Client: How does a binder cover a site where exposed hydrophobic side chains lie among charges and histidines? The target is a bacterial aspartate carbamoyltransferase, possibly one domain of it, and the binder has 63 residues in two helices.

Target: MLMILSAVSLYAYAVDPDTEKRLDDVAERGMHIMPFDLEETVHVFSKTQHGGVQQVIANDESDTDQIRQIRKHLLEISEAFGQGDFSYPEYIHGADMPGLAVLKAAKPGQIRIEYAELPDGAQINYFSRSPRLIEAIHQWFDAQLSDHARHAKPGHNHEHRHDHDMHPN

Starting binder: SSEMMEKIRQLQDLIKEAEDIISELNSALRSADGEEGDYLRSLKSRAEALRDSLKSMLAWYGM

A model of the two together, with the target as the first chain:
Amino acid sequence: MLMILSAVSLYAYAVDPDTEKRLDDVAERGMHIMPFDLEETVHVFSKTQHGGVQQVIANDESDTDQIRQIRKHLLEISEAFGQGDFSYPEYIHGADMPGLAVLKAAKPGQIRIEYAELPDGAQINYFSRSPRLIEAIHQWFDAQLSDHARHAKPGHNHEHRHDHDMHPN
Amino acid sequence: SSEMMEKIRQLQDLIKEAEDIISELNSALRSADGEEGDYLRSLKSRAEALRDSLKSMLAWYGM
């Protein structure tokens, strides 16, 4: 039995024996950055005639800490966008994200940004009278759905309305 | 806010650390087999899942 332990030790030289600890350390530090569990939310992007509605909803309506953090995050975003500050999406997605350049170039008051609480989350309503800005909001929503595919879905009733066919996804 | 930008930077750093670990595991797997290979593949799967989760968190800040 003792001689087998020596052979096992030789196989351990191919990788740093602390690799699992390094991975655990990264995971623990990551938990302290995100104030809520993204996997326990759903994001809905609904295009409207004059803009769109972005909703973030906690899966568990009894998780008051999660709901509070969702509301805090969306309020901060809505205030930044209301001031014409799109630096967060630009930094993360790049300046060539569809619709973003047009949204950034909007004159004061051309885009109305309204925050509201939901019972289990929050929403942001985007409104404009400019057909060009409405199209930019729609393009930006489409890009968000593409980038957030695991956690985001389109609002129904406008974009995905046919007879009720089942489709896998 | 400067607080949100700091969190974004921290997530980017963590993503890079996870990617470095994946690269090291790929290198080690070229010469590993049997139980060691199985263990390293399990760690790689965990590291890839973690990297993808951190990227989802980063994308959340870009909403």
């Amino acid at each position: 039995m003792l001689m087998i332990l020596s052979a096992v030790s030789l196989y351990a030289y191919a990788v740093d024996p602390d690799t699992e600890k390094r991975l655990d350390d990264v995971a623990e530090r990551g938990m302290h950055i995100m104030p809520f569990d993204l996997e326990e939310t759903v994001h809905v992007f609904s295009k409207t005639q004059h803009g769109g509605v972005q909703q973030v909803i906690a899966n568990d309506e009894s998780d008051t800490d999660q709901i509070r953090q969702i509301r805090k995050h969306l309020l901060e975003i809505s205030e930044a966008f209301g001031q014409g500050d799109f630096s967060y999406p630009e930094y993360i997605h790049g300046a060539d994200m569809p619709g973003l350049a047009v949204l950034k170039a909007a004159k004061p008051g051309q885009i109305r940004i309204e925050y509201a609480e939901l019972p289990d989350g929050a929403q942001i309503n985007y409104f404009s009278r400019s057909p060009r800005l409405i199209e930019a909001i729609h393009q930006w929503f489409d890009a968000q759905l593409s980038d957030h595919a695991r956690h985001a879905k389109p609002g129904h009733n406008h974009e995905h309305r046919h007879d009720h066919d089942m489709h896998p996804n | 806010s400067s607080e949100m930008m700091e969190k974004i930077r921290q997530l980017q750093d963590l993503i890079k650390e996870a990617e470095d670990i994946i690269s090291e595991l790929n290198s080690a797997l070229r010469s590993a087999d049997g139980e060691e290979g199985d263990y390293l593949r399990s760690l790689k799967s965990r590291a890839e899942a973690l990297r993808d989760s951190l990227k989802s968190m980063l994308a959340w800040y870009g909403m």

Consultant: It has to bury the nonpolar surface while leaving polar groups with partners or access to water. Every structure and binding outcome here is a prediction, with no measurement behind it.

Client: What does K7F+L50I do?

Consultant: Predicted binding is unchanged. In the first helix, Phe7 still touches target Ile33 but cannot make lysine's hydrogen bond to its backbone. In the second, Ile50 keeps target Leu23 and Ala27 and loses Val26. The starting design remains the current lead.

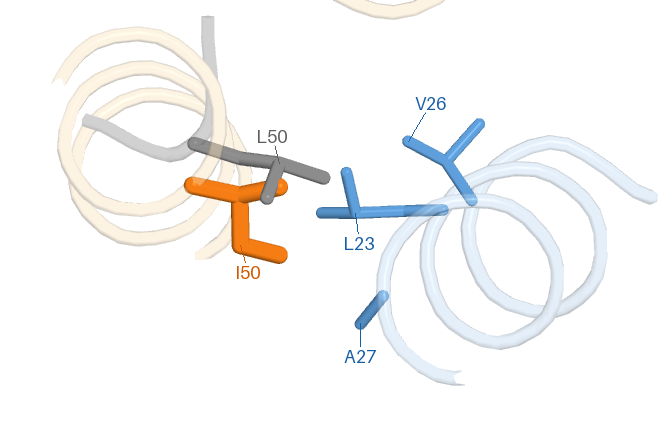
L50I beside target Leu23, Val26 and Ala27, with the old side chain gray, the new one orange and target residues blue. In every panel, a dashed line is a polar contact in that particular model; the description keeps to bonds found in a majority of the models.

Client: And Y61W, near the end of the second helix?

Consultant: It is predicted to be neutral and is not kept. Tryptophan rests against target Met34 and His73 as tyrosine does, so the lost hydrogen bond to the target's Ile33 backbone seems dispensable.

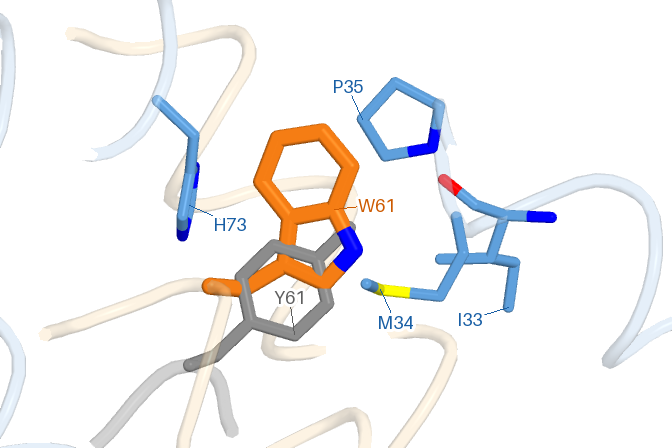
Y61W with target Ile33, Met34, Pro35 and His73.

Client: What about Y39G+L43E?

Consultant: Predicted affinity holds level, so neither is adopted. Glycine removes a hydrogen bond to target Glu20, while Glu43 touches target Thr19 and puts a like charge near Glu20. A new salt bridge from binder Glu3 to target Lys72 may compensate.

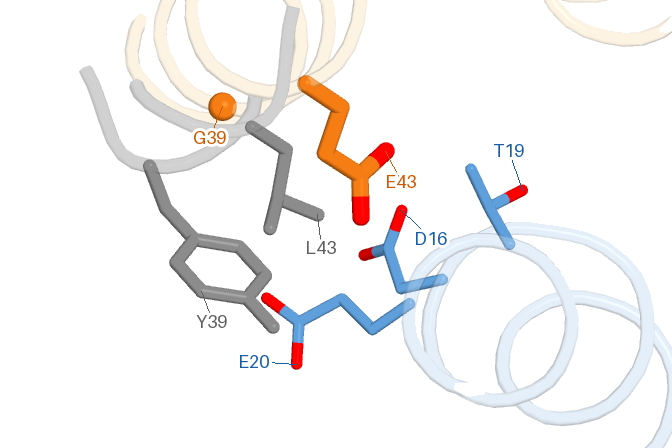
Y39G+L43E near target Asp16, Thr19 and Glu20.

Client: How does A59Q fare?

Consultant: It ties with the current lead in silico and is set aside. Glutamine still lies against target His148, though without alanine's backbone hydrogen bond.

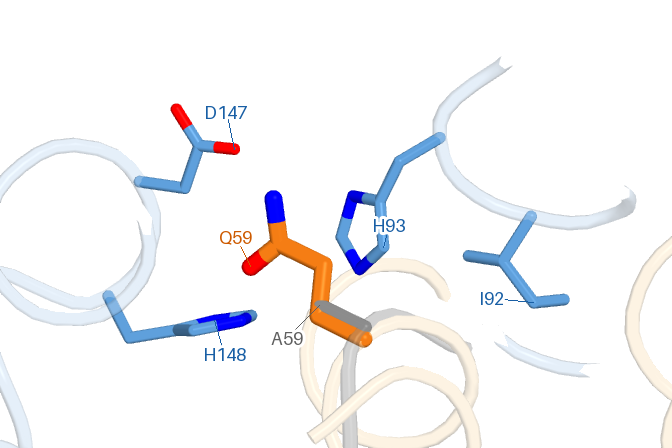
A59Q among target Ile92, His93, Asp147 and His148.

Client: What happens with E17A?

Consultant: Predicted binding is unchanged. Alanine gives up a salt bridge to target Arg29 and most contact with Val26, perhaps cheaply because water competes for such charges. The binder retains Glu17.

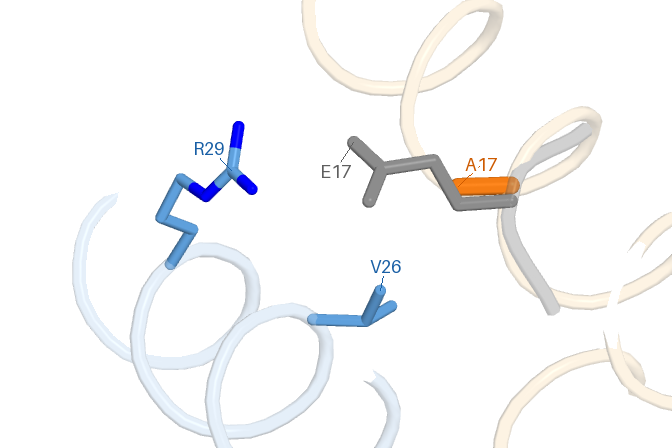
E17A opposite target Val26 and Arg29.

Client: And L40V?

Consultant: This substitution is predicted to be neutral. Both side chains reach target Val15, and leucine stays.

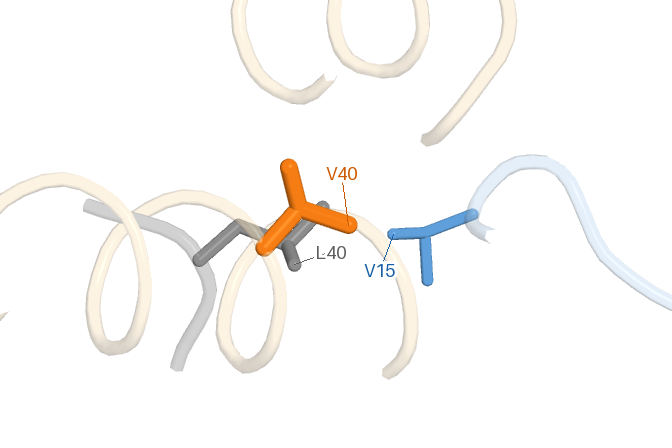
L40V next to target Val15.

Client: What does valine do in L50V?

Consultant: Predicted affinity is about the same, and the current lead stands. Like isoleucine, valine keeps target Leu23 and Ala27 but misses Val26, suggesting some latitude in aliphatic shape here.

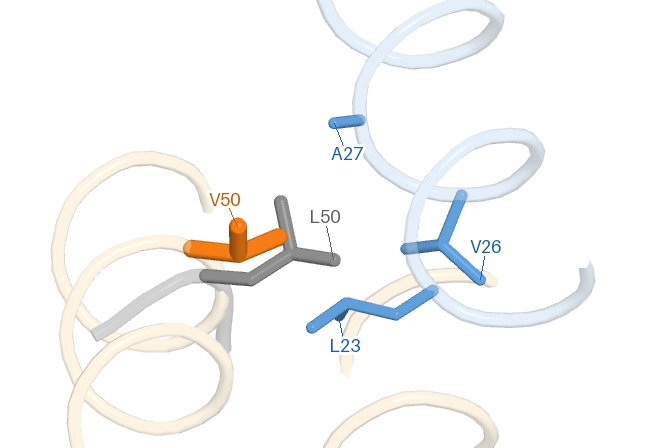
L50V facing target Leu23, Val26 and Ala27.

Client: How about W60F+Y61L?

Consultant: This variant outperforms the start in silico and becomes the current lead. Phe60 keeps target Leu38 and His43, and trades tryptophan's packing against Met34, Phe36, Val56, His73 and Leu74 for Phe45, His148 and Ala152. Leu61 loses the hydrogen bond to target Ile33 but adds Pro35 and a backbone hydrogen bond to His73. The smaller pair may fit better, though neither substitution can be credited alone.

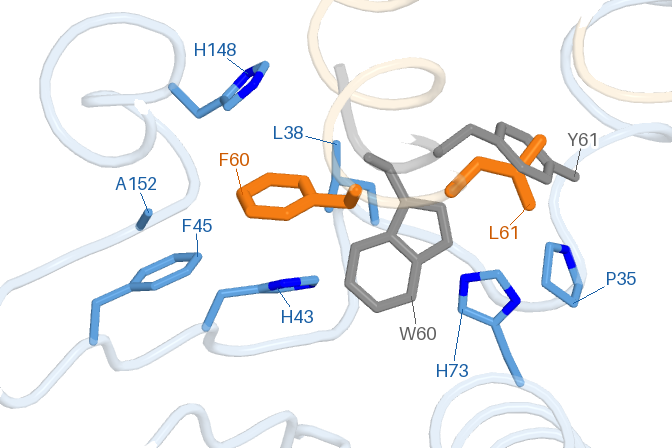
W60F+Y61L with target Pro35, Leu38, His43, Phe45, His73, His148 and Ala152.

Client: What does K7R do on that background?

Consultant: Predicted binding is improved, and Arg7 is carried forward. In this background Lys7 merely rests on target Ile33, whereas arginine also hydrogen-bonds to its backbone and reaches Pro35. The longer side chain and broad guanidinium group probably allow both at once.

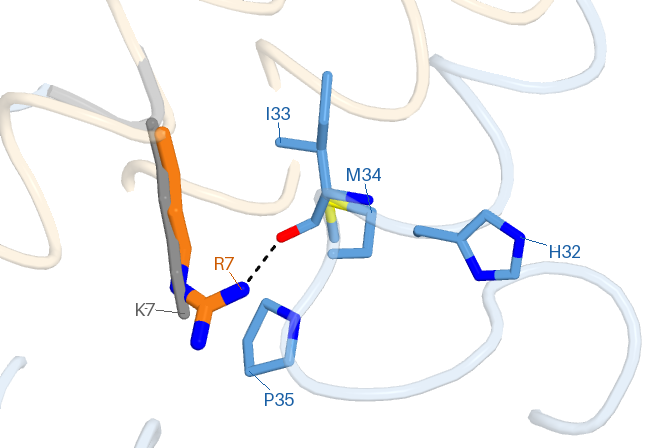
K7R alongside target His32, Ile33, Met34 and Pro35.

Client: And S53E+A59S?

Consultant: Predicted affinity rises, making this the current lead. Ser53 only grazes target Glu39, while Glu53, despite that nearby like charge, forms a salt bridge with target Arg150 and a hydrogen bond with His151. Ser59 keeps alanine's contact with target His148 and adds hydrogen bonds to it and Gln144. Either or both could supply the gain.

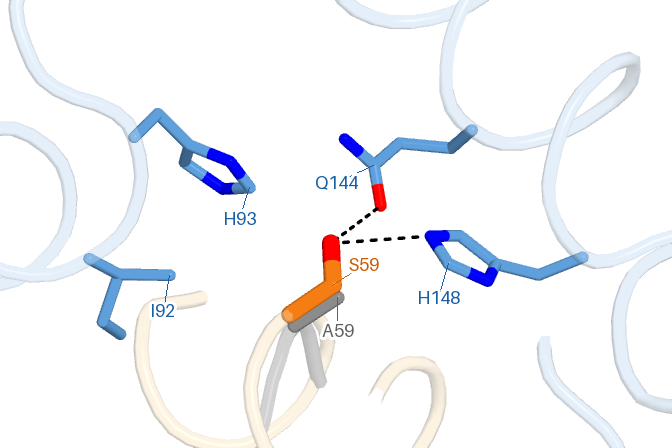
A59S with target Ile92, His93, Gln144 and His148.

Client: What comes of L11I+S59N?

Consultant: Predicted binding is sharply reduced, and the pair is dropped. Ile11 touches target Ile33 as leucine does. Asn59 exchanges serine's hydrogen bonds for one to the target's Asp147 backbone, and binder Ser56 loses its hold on target His148. That disturbed polar network is a plausible cause, but a cost from placing a beta-branched residue in the helix at 11 cannot be excluded.

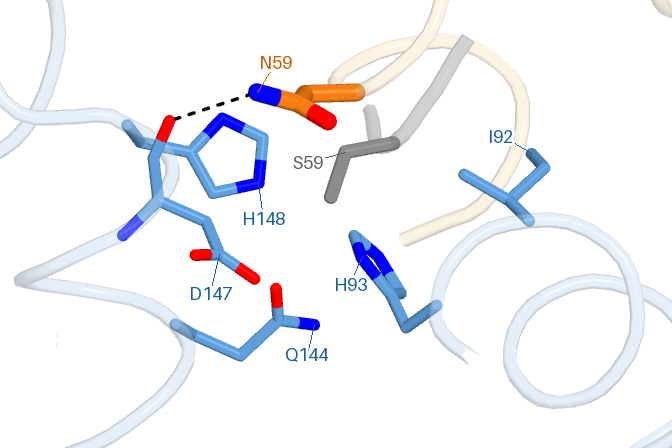
S59N amid target Ile92, His93, Gln144, Asp147 and His148.

Client: How does L43I compare?

Consultant: It matches the current lead in silico and is not taken up. Isoleucine keeps leucine's contact with target Glu20 and loses Thr19.

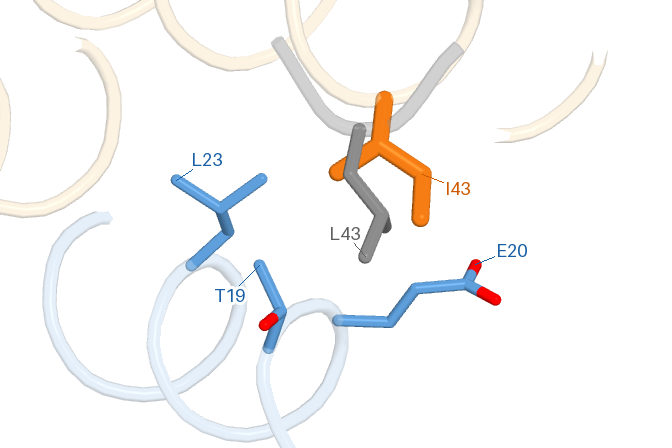
L43I near target Thr19, Glu20 and Leu23.

Client: What about F60M?

Consultant: It is predicted to be strongly deleterious, so Phe60 stays. Methionine still meets target Leu38, His43 and His148, but loses Phe45, His151 and the backbone hydrogen bond to His73. A flexible chain apparently cannot replace a flat ring among these aromatic neighbors.

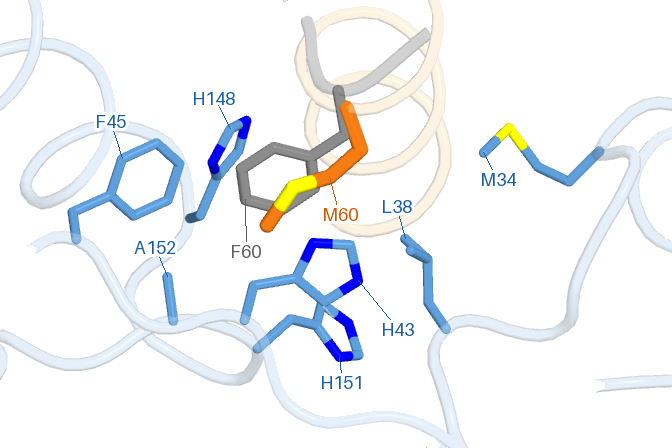
F60M surrounded by target Met34, Leu38, His43, Phe45, His148, His151 and Ala152.

Client: And L54V+F60H?

Consultant: Predicted affinity falls, and both are discarded. His60 retains much of phenylalanine's packing and hydrogen-bonds to target His148, yet it too loses Phe45 and the bond to His73. A polar ring may suit this pocket less well. Val54 also loses a glancing contact with target Gly30, so the cause is not isolated.

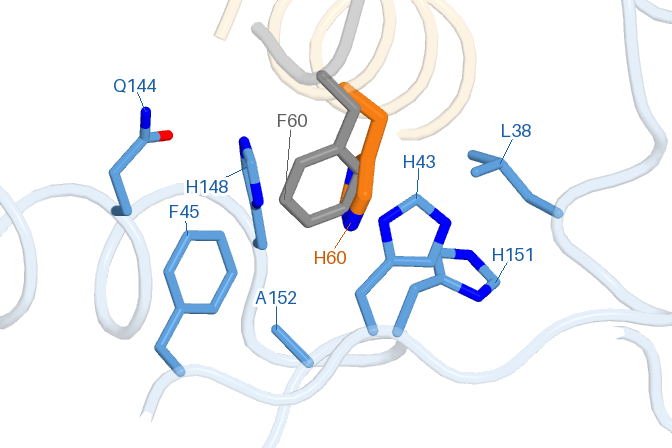
F60H with target Leu38, His43, Phe45, Gln144, His148, His151 and Ala152.

Client: What is the result for I8M+Q10M?

Consultant: This variant underperforms by a wide margin in silico and is not kept. The local contacts do not explain it: Met8 keeps target Tyr88 and Ile92 and adds Tyr91, while Met10 still meets target Ile33. Farther away, binder Ser56 and Met57 lose target His148 and Gly30 respectively, which might reflect a shift in how the binder sits.

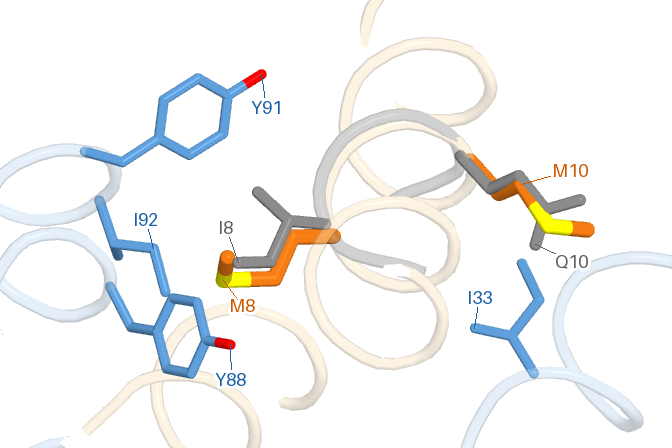
I8M+Q10M against target Ile33, Tyr88, Tyr91 and Ile92.

Client: And R7E+L14S?

Consultant: Predicted binding is reduced, so the current lead stands. Glu7 still touches target Ile33 but loses arginine's hydrogen bond and its contact with Pro35. Leu14 lies against target Val26, Arg29 and Ile33, whereas serine only skims that helix. Either loss could matter.

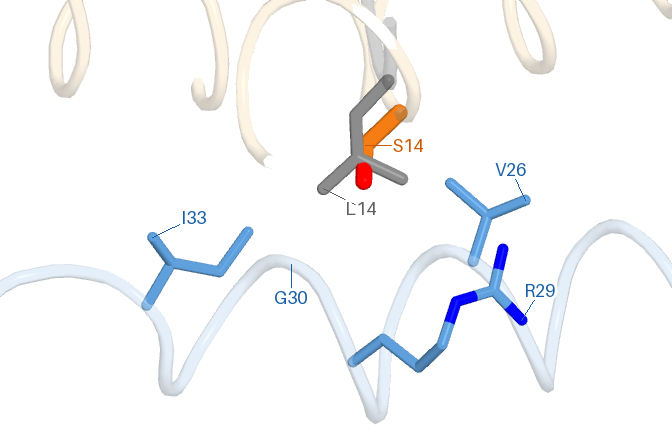
L14S across from target Val26, Arg29, Gly30 and Ile33.

Client: Which design is best overall?

Consultant: The one carrying K7R+S53E+A59S+W60F+Y61L. Its predicted binding is greatly improved over the start, and its interface is modelled with confidence.

Its sequence: SSEMMERIRQLQDLIKEAEDIISELNSALRSADGEEGDYLRSLKSRAEALRDELKSMLSFLGM

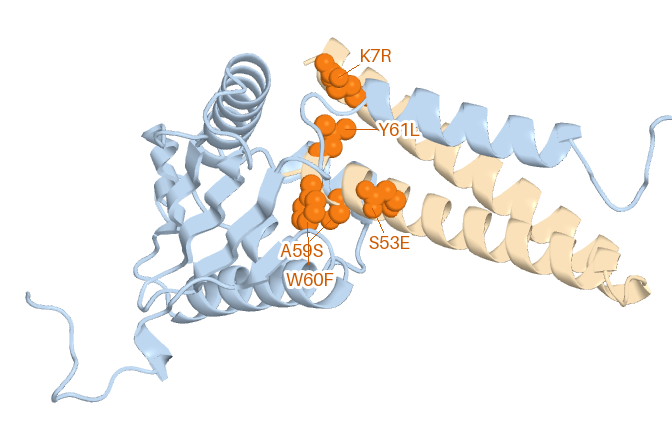
The whole final complex, with the target pale blue, the binder pale orange and side chains that differ from the start as orange spheres.

Client: So what does this target want from a binder?

Consultant: The predictions favor phenylalanine at binder position 60, in the pocket lined by target Leu38, His43, Phe45 and His148, with leucine beside it at 61. They favor arginine at 7, reaching target Ile33 and Pro35. Glutamate at 53 and serine at 59 are favored as a pair, supplying polar partners for target Arg150, His151, Gln144 and His148.

Binder Ile8, Leu11 and Leu14 provide hydrophobic packing and seem worth preserving, although each is changed only alongside another substitution. Positions 17, 39, 40, 43 and 50 tolerate the replacements tried, without predicted gain. The predictions argue most directly against methionine at 60, and also against the pairs L11I+S59N, I8M+Q10M, L54V+F60H and R7E+L14S.